The target is ThiS from Sphingomonadales, a small sulfur carrier protein involved in thiamine biosynthesis. The site considered here spans two strands, their neighboring loops, the edge of a helix and the C-terminal tail.

Target sequence: MEKPYMAAGRQAQRRLMVYDGTASIRVNGSHRRVRQGMTVAELALELGLEPTRVAVERNLEIVPRSTLAEVVIQDGDDFEIVTFVGGG

The starting binder is a 93-residue helical miniprotein: MSEKEKEFREFEKILKAFRRMLRRMIKKGPSDERIRELLEEFEELVEDFPEEEKNLFNNFVNALEASGFSLKELEKDYKKLMEDFEEEYEKSQ

Computed backbone of the complex, before any changes:
């Protein structure tokens, strides 16, 4: 049988179109999915953090805070994001 | 909470973030360039802190450089750093 074919339960519904519309990433050790095209600044906002008040490591490289809005998240990205605040 | 307490809490968060990010780099096989970039980012973050706190950070970095950024030395040096930080915090109360 050269091609496994399953007429019932068609694999097309499970073609994982979610992969075309989302990215699977890791943030601080936990897996999560985000929409394709999301920037690191938008990710910080989704986490309830201020993009101007975070330090971000992406795939073991620092992402300068001035560039967070320009960096588009890719599938498989591994983030360490921490926040800090001055004066409360 | 006093401004000094807020400042120490903020500095503590910076130290914890630095240790976490550096540890990740070391575990995955450190590269000199990636570590240098991390140091530069955190040197900027601590630049406006009082000299005694900057000295704590700088002594920690110097110890790590002297040991070649090994994972074992990182944990030992971090423990000493946090002990010295707590002493500095208590002196400021």

All structures and outcomes below come from computation, and none has been measured. Each candidate is compared with the parent sequence, meaning the best design so far. Mutations are always in the binder, and target residues are labeled as such.

The first candidate is E10D + E12Q, in helix 1. The starting design has no reliable placement on the target, so neither glutamate has a known partner. Predicted binding is essentially unchanged, and the parent stays. Shortening one acid and neutralizing the other leaves the placement unresolved.

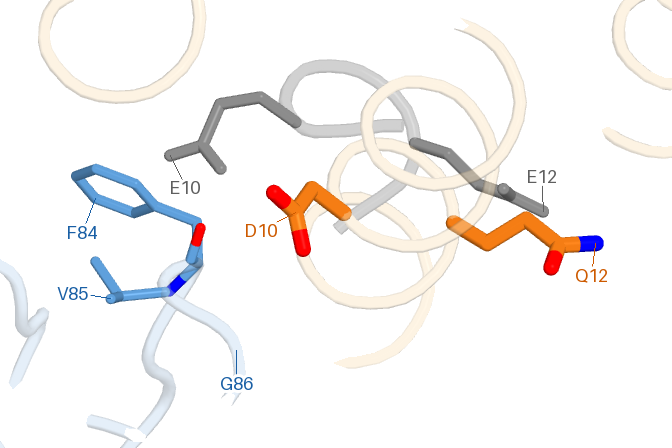
E10D + E12Q near target Phe84, Val85 and Gly86, with old side chains in gray, new ones in orange and target residues in blue. Each close-up shows one of several predicted models, with close polar atoms joined by dashes; the discussion ignores those that don't recur across predictions.

A17H + R34Y changes one position in each of the first two helices, again with no contacts to go on. It is a poorer predicted binder and is dropped. With the placement still uncertain, there is no structural explanation.

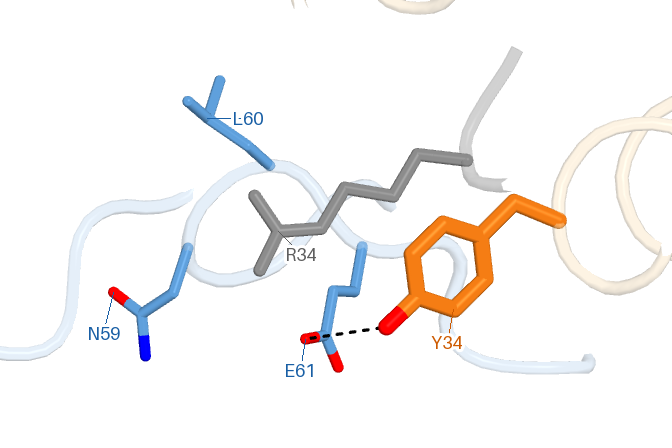
R34Y near target Asn59, Leu60 and Glu61.

L45V shortens a helix 2 leucine whose partners are likewise unknown. This is predicted to improve binding and becomes the parent sequence. The binder now docks in a defined way, with Val45 against target Phe84. A small hydrophobic side chain suits an aromatic neighbor, though that does not explain why leucine fares less well here.

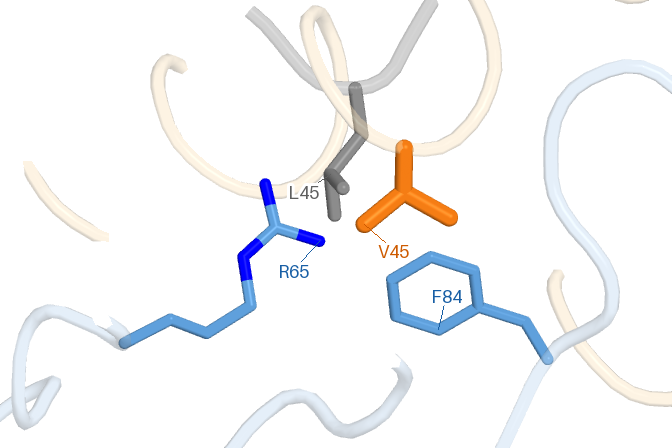
L45V with target Arg65 and Phe84.

Next is I14L + M25E + E44W. In helix 1, Ile14 rests on target Phe84 and Met25 grazes target Glu57 and Leu60, while Glu44 in helix 2 forms a salt bridge with target Arg65. The candidate is a much poorer predicted binder, loses its defined docking and is discarded. Tryptophan cannot make the salt bridge, and Glu25 could repel target Glu57, but the three effects cannot be separated.

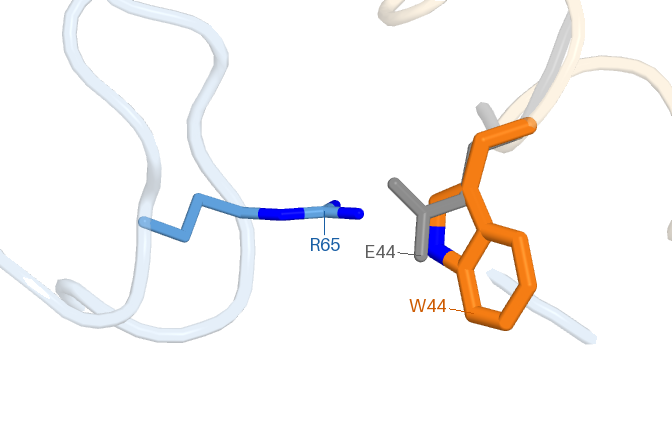
E44W with target Arg65, the variant overlaid on the parent's pose.

R24I + F42I replaces two well-connected residues. Arg24, in helix 1, pairs with target Glu57, Asp78 and Glu80, lies against Leu60 and hydrogen-bonds to the Asp78 backbone. Phe42, in helix 2, covers target Ala55 and Val82. The pair is predicted to impair binding and is not kept. Docking becomes uncertain, plausibly because isoleucine offers neither a charge for the acidic cluster nor the breadth of an aromatic ring.

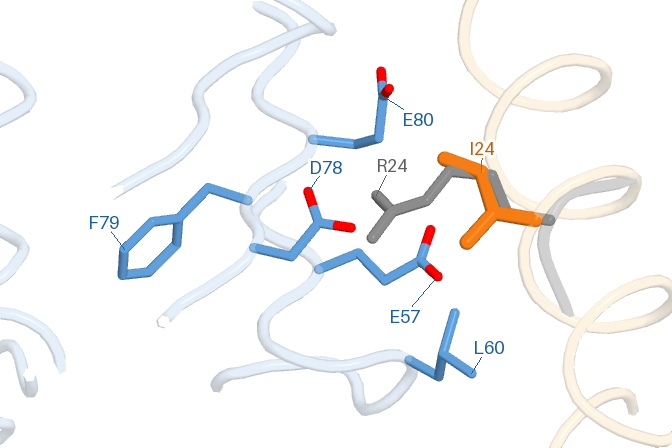
R24I with target Glu57, Leu60, Asp78 and Glu80, the variant overlaid on the parent's pose.

I14A trims the isoleucine that meets target Phe84. The result is a poorer predicted binder with no dependable placement, so the parent stands. A lone methyl group probably supplies too little hydrophobic surface.

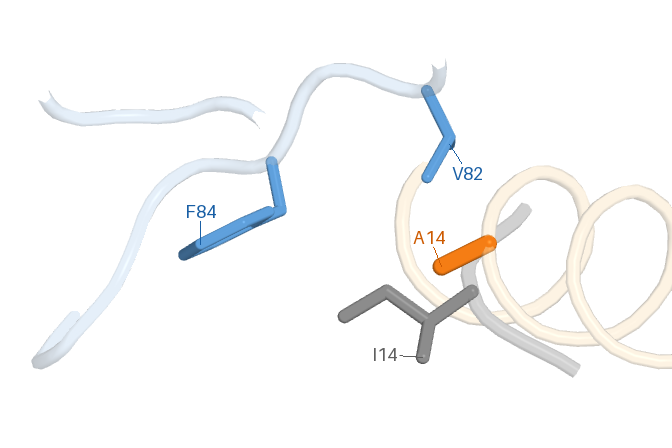
I14A with target Val82 and Phe84, the variant overlaid on the parent's pose.

In K16H + E37A + F49Y, helix 2 residue Glu37 only brushes target Ile62. Lys16 in helix 1 and Phe49 in the loop after helix 2 have no consistent partners. This is predicted to improve binding greatly, and all three mutations carry forward. Tyr49 lies against target Val85 and hydrogen-bonds to its backbone, while His16 and Ala37 add no contacts and Arg24 loses its backbone bond. The new hydroxyl, able to hold the target's tail, is the likeliest explanation, although it is not tested alone.

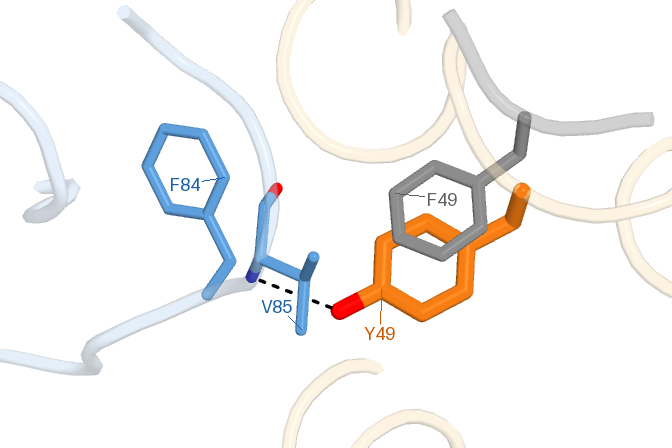
F49Y with target Phe84 and Val85.

A17G + A63K alters Ala17, which sits against target Val82, and Ala63, a helix 3 residue with no regular target contact. The candidate is a better predicted binder and takes over as parent. Gly17 hardly reaches target Val82 and Lys63 finds no partner, but binder Met21 gains contact with target Val56 and Val82. Glycine usually destabilizes a helix, yet here it may let helix 1 settle closer to the strands.

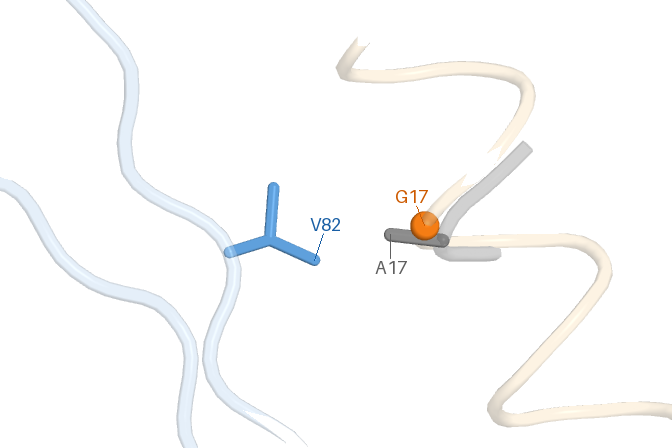
A17G with target Val82.

E7Q + G17R + L38I involves Glu7, which touches target Gly87, the glycine beside target Val82, and helix 2 residue Leu38, which contacts target Ile62. It is predicted to impair binding severely and is set aside. No clear docking remains. Arginine may be too large for the space at position 17, though the other mutations could contribute.

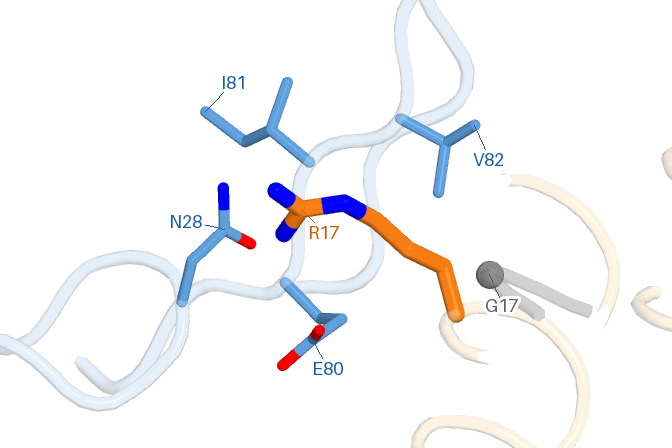
G17R with target Asn28, Glu80, Ile81 and Val82.

E41V + V45L removes a helix 2 glutamate that contacts target Ala55 and Ile62 and pairs with Arg65. It also restores leucine at position 45, where valine meets target Phe84. This is a better predicted binder and the new parent sequence. Val41 nestles against target Ala55, Ile62 and Arg65, and Leu45 reaches target Arg53, Ala55, Arg65 and Phe84. Binder Ile14 gains target Val82, while binder Phe42 and Val46 gain target Phe84. A more continuous hydrophobic face seems to outweigh the lost salt bridge. Since valine was preferred earlier, the best residue at 45 may depend on its surroundings.

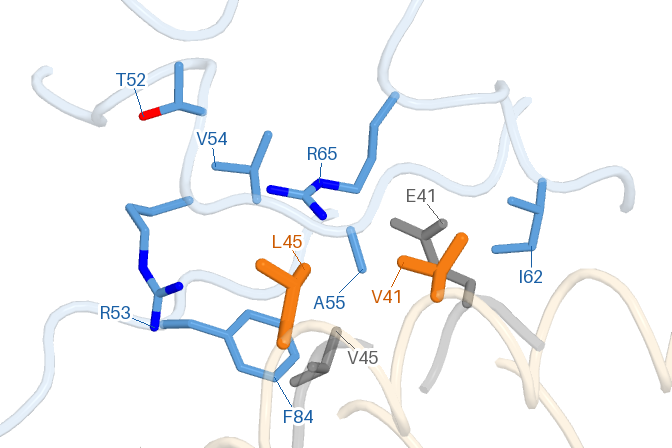
E41V + V45L with target Arg53, Ala55, Ile62, Arg65 and Phe84.

E10N shortens and neutralizes Glu10, which lies along target Val85. Predicted binding is greatly impaired, and the mutation is rejected. Asn10 only skims target Phe84 and Val85. Binder Tyr49 picks up target Phe84, but Phe42 and Val46 lose it, and Leu45 loses target Arg65. Glutamate's length or charge may help seat the tail and its neighbors.

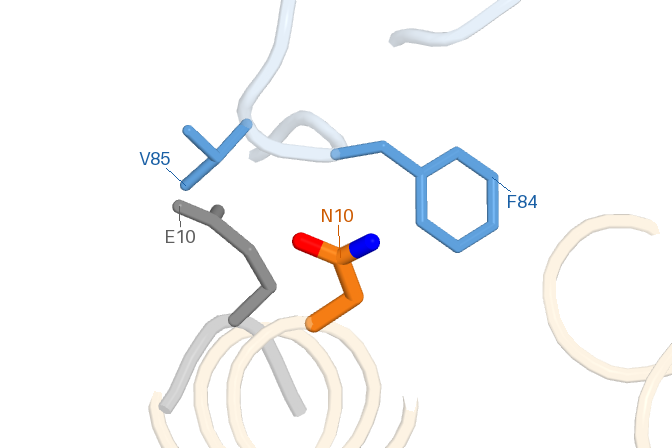
E10N with target Phe84 and Val85.

I14A + L38A cuts back Ile14, now touching target Val82 and Phe84, and Leu38, next to target Ile62. This is a far poorer predicted binder and goes no further. Ala14 keeps target Phe84 but loses Val82, and Ala38 still reaches target Ile62. New contacts from binder Phe11, Arg34 and Tyr49 apparently cannot replace the missing hydrophobic bulk.

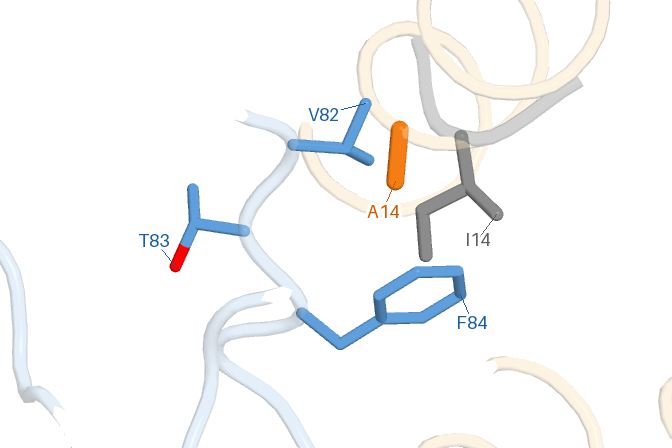
I14A with target Val82, Thr83 and Phe84.

K6R + L38A + Y49F combines that Leu38 truncation with changes to Lys6, which has no lasting contact, and Tyr49, which now leans on target Gly86 and bonds to its backbone. It is predicted to impair binding sharply, so the parent remains. Arg6 stays unengaged and Ala38 keeps target Ile62, but Phe49 merely grazes target Phe84. Binder Glu10, Ile14 and Met21 each lose a contact. This fits the hydroxyl anchoring the tail, without isolating it.

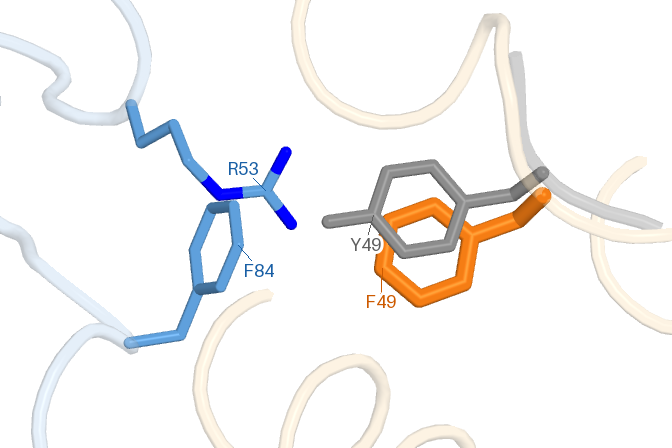
Y49F with target Arg53 and Phe84, the old binder overlaid on the new pose.

E3K + K6R + L45N changes two helix 1 residues away from the interface, along with the leucine touching target Arg53, Ala55, Arg65 and Phe84. Predicted binding is about level, and the parent is retained. Asn45 stays against target Phe84 and hydrogen-bonds to target Arg65, which loses its salt bridge to binder Glu44. Binder Tyr49 adds a bond to the target Val85 backbone. The new polar contacts may offset what is lost.

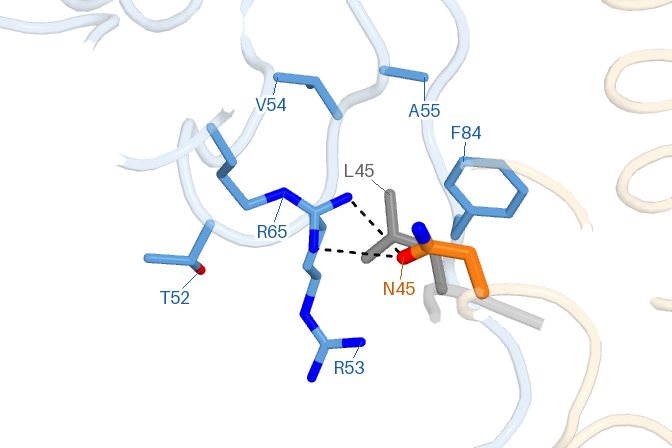
L45N with target Arg53, Ala55, Arg65 and Phe84.

F18I swaps a helix 1 ring that makes only glancing contact with target Val82. It is a poorer predicted binder and is not adopted. Ile18 meets target Phe84, and binder Met25 and Tyr49 gain contacts. However, Ile14 and Phe42 lose target Val82, and Glu10 loses target Val85. The ring may matter mainly for positioning its neighbors.

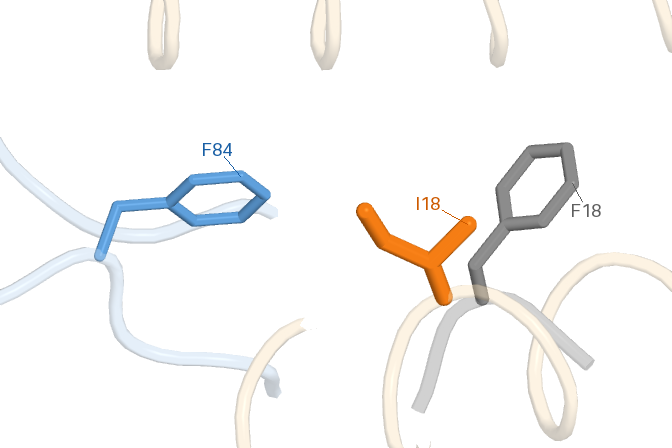
F18I with target Phe84.

E10N + L38A shortens the residues facing target Val85 and Ile62, respectively. Together they are predicted to impair binding, and neither is kept. Both contacts survive, binder Arg34 bonds to the target Leu60 backbone, and Tyr49 shifts its bond from target Gly86 to Val85. The contacts do not readily explain the decline, but it is milder than with E10N alone, so L38A need not be harmful in itself.

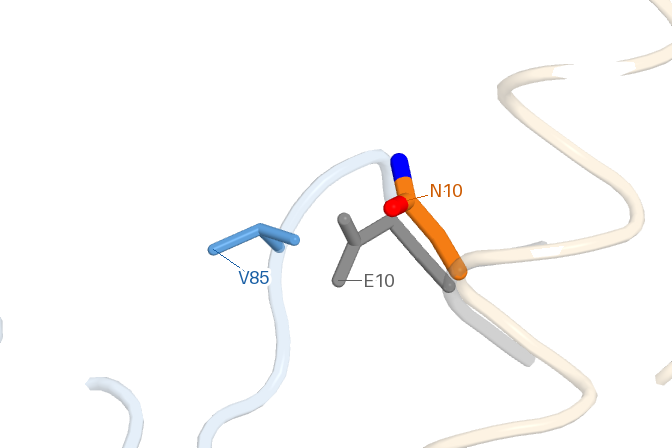
E10N with target Val85.

M21N + Y49T replaces Met21, which spreads across target Ala55 to Glu57 and Glu80 to Val82, and the tyrosine bonded to target Gly86. The candidate is a much poorer predicted binder, has no settled placement and is dropped. Asparagine is probably too short and polar to bridge both strands, and threonine's hydroxyl may not reach the tail.

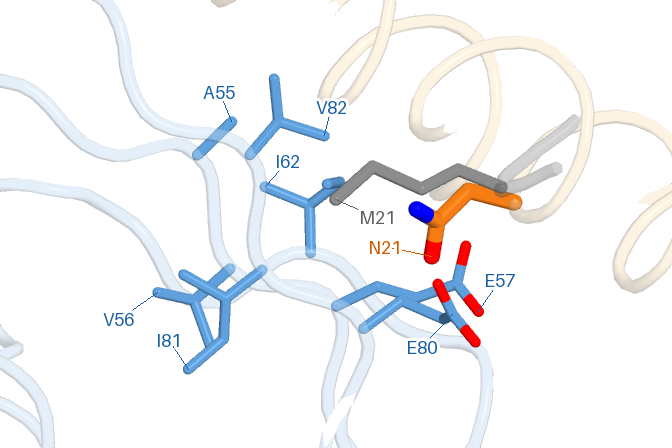
M21N with target Ala55, Val56, Glu57, Glu80, Ile81 and Val82, the variant overlaid on the parent's pose.

E12G + I14A changes Glu12, which has no stable partner, and the isoleucine spanning target Val82 and Phe84. It is predicted to impair binding greatly and is rejected. Ala14 again retains only target Phe84, and gains by binder Met25 and Tyr49 do not compensate. The decline matches the other I14A candidates, although Gly12 may also loosen the helix.

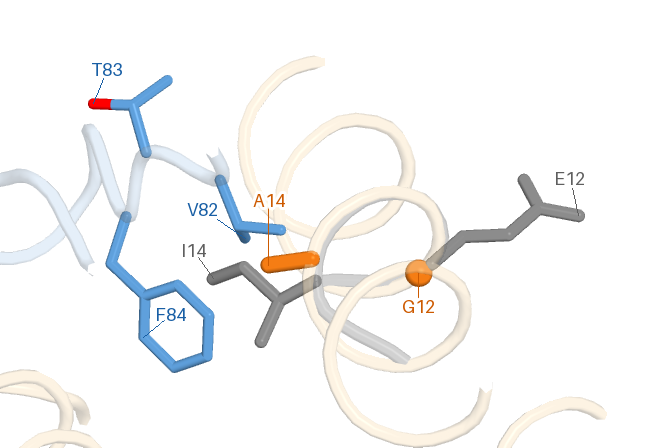
E12G + I14A with target Val82, Thr83 and Phe84.

The best design overall is the one produced by E41V + V45L, a far better predicted binder than the start, with a confidently modelled interface. It carries K16H + A17G + E37A + E41V + F49Y + A63K, with position 45 back at leucine.

Final sequence: MSEKEKEFREFEKILHGFRRMLRRMIKKGPSDERIRALLEVFEELVEDYPEEEKNLFNNFVNKLEASGFSLKELEKDYKKLMEDFEEEYEKSQ

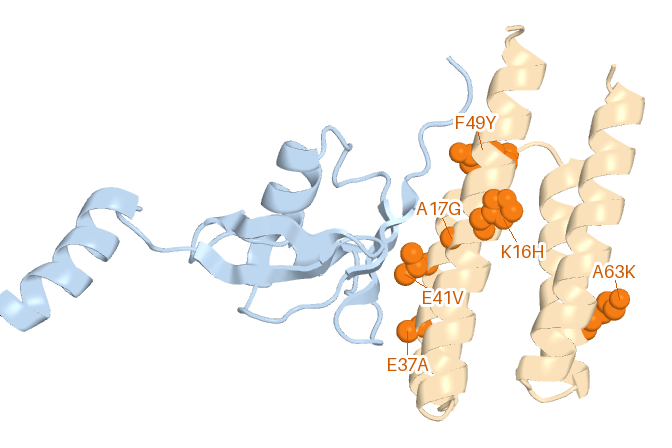
The final complex, with the target in pale blue, the binder in pale orange and side chains that differ from the start as orange spheres.

For this target, the predictions favor a hydrophobic face over target Ala55, Ile62, Val82 and Phe84. That means a full-sized isoleucine at binder position 14, a long nonpolar side chain at 21, valine at 41 and phenylalanine at 42, supported by Phe18, Leu38 and Val46. Position 45 is more tolerant, while 17 appears to suit a very small residue. At the tail, they favor Glu10 beside target Val85 and a tyrosine at 49 that can bond to the backbone.

Complementary charges line the rim. Binder Arg20 and Arg24 meet target Glu80, with Arg24 also reaching Glu57 and Asp78. Binder Arg34, Glu44 and Asp48 pair with target Glu61, Arg65 and Arg53, respectively.

The clearest things to avoid are I14A, E10N and F18I, each predicted to impair binding on its own. Evidence from combined mutations also argues against bulk at 17, a short polar residue at 21, losing the tyrosine at 49 and removing the charges at 24 or 44.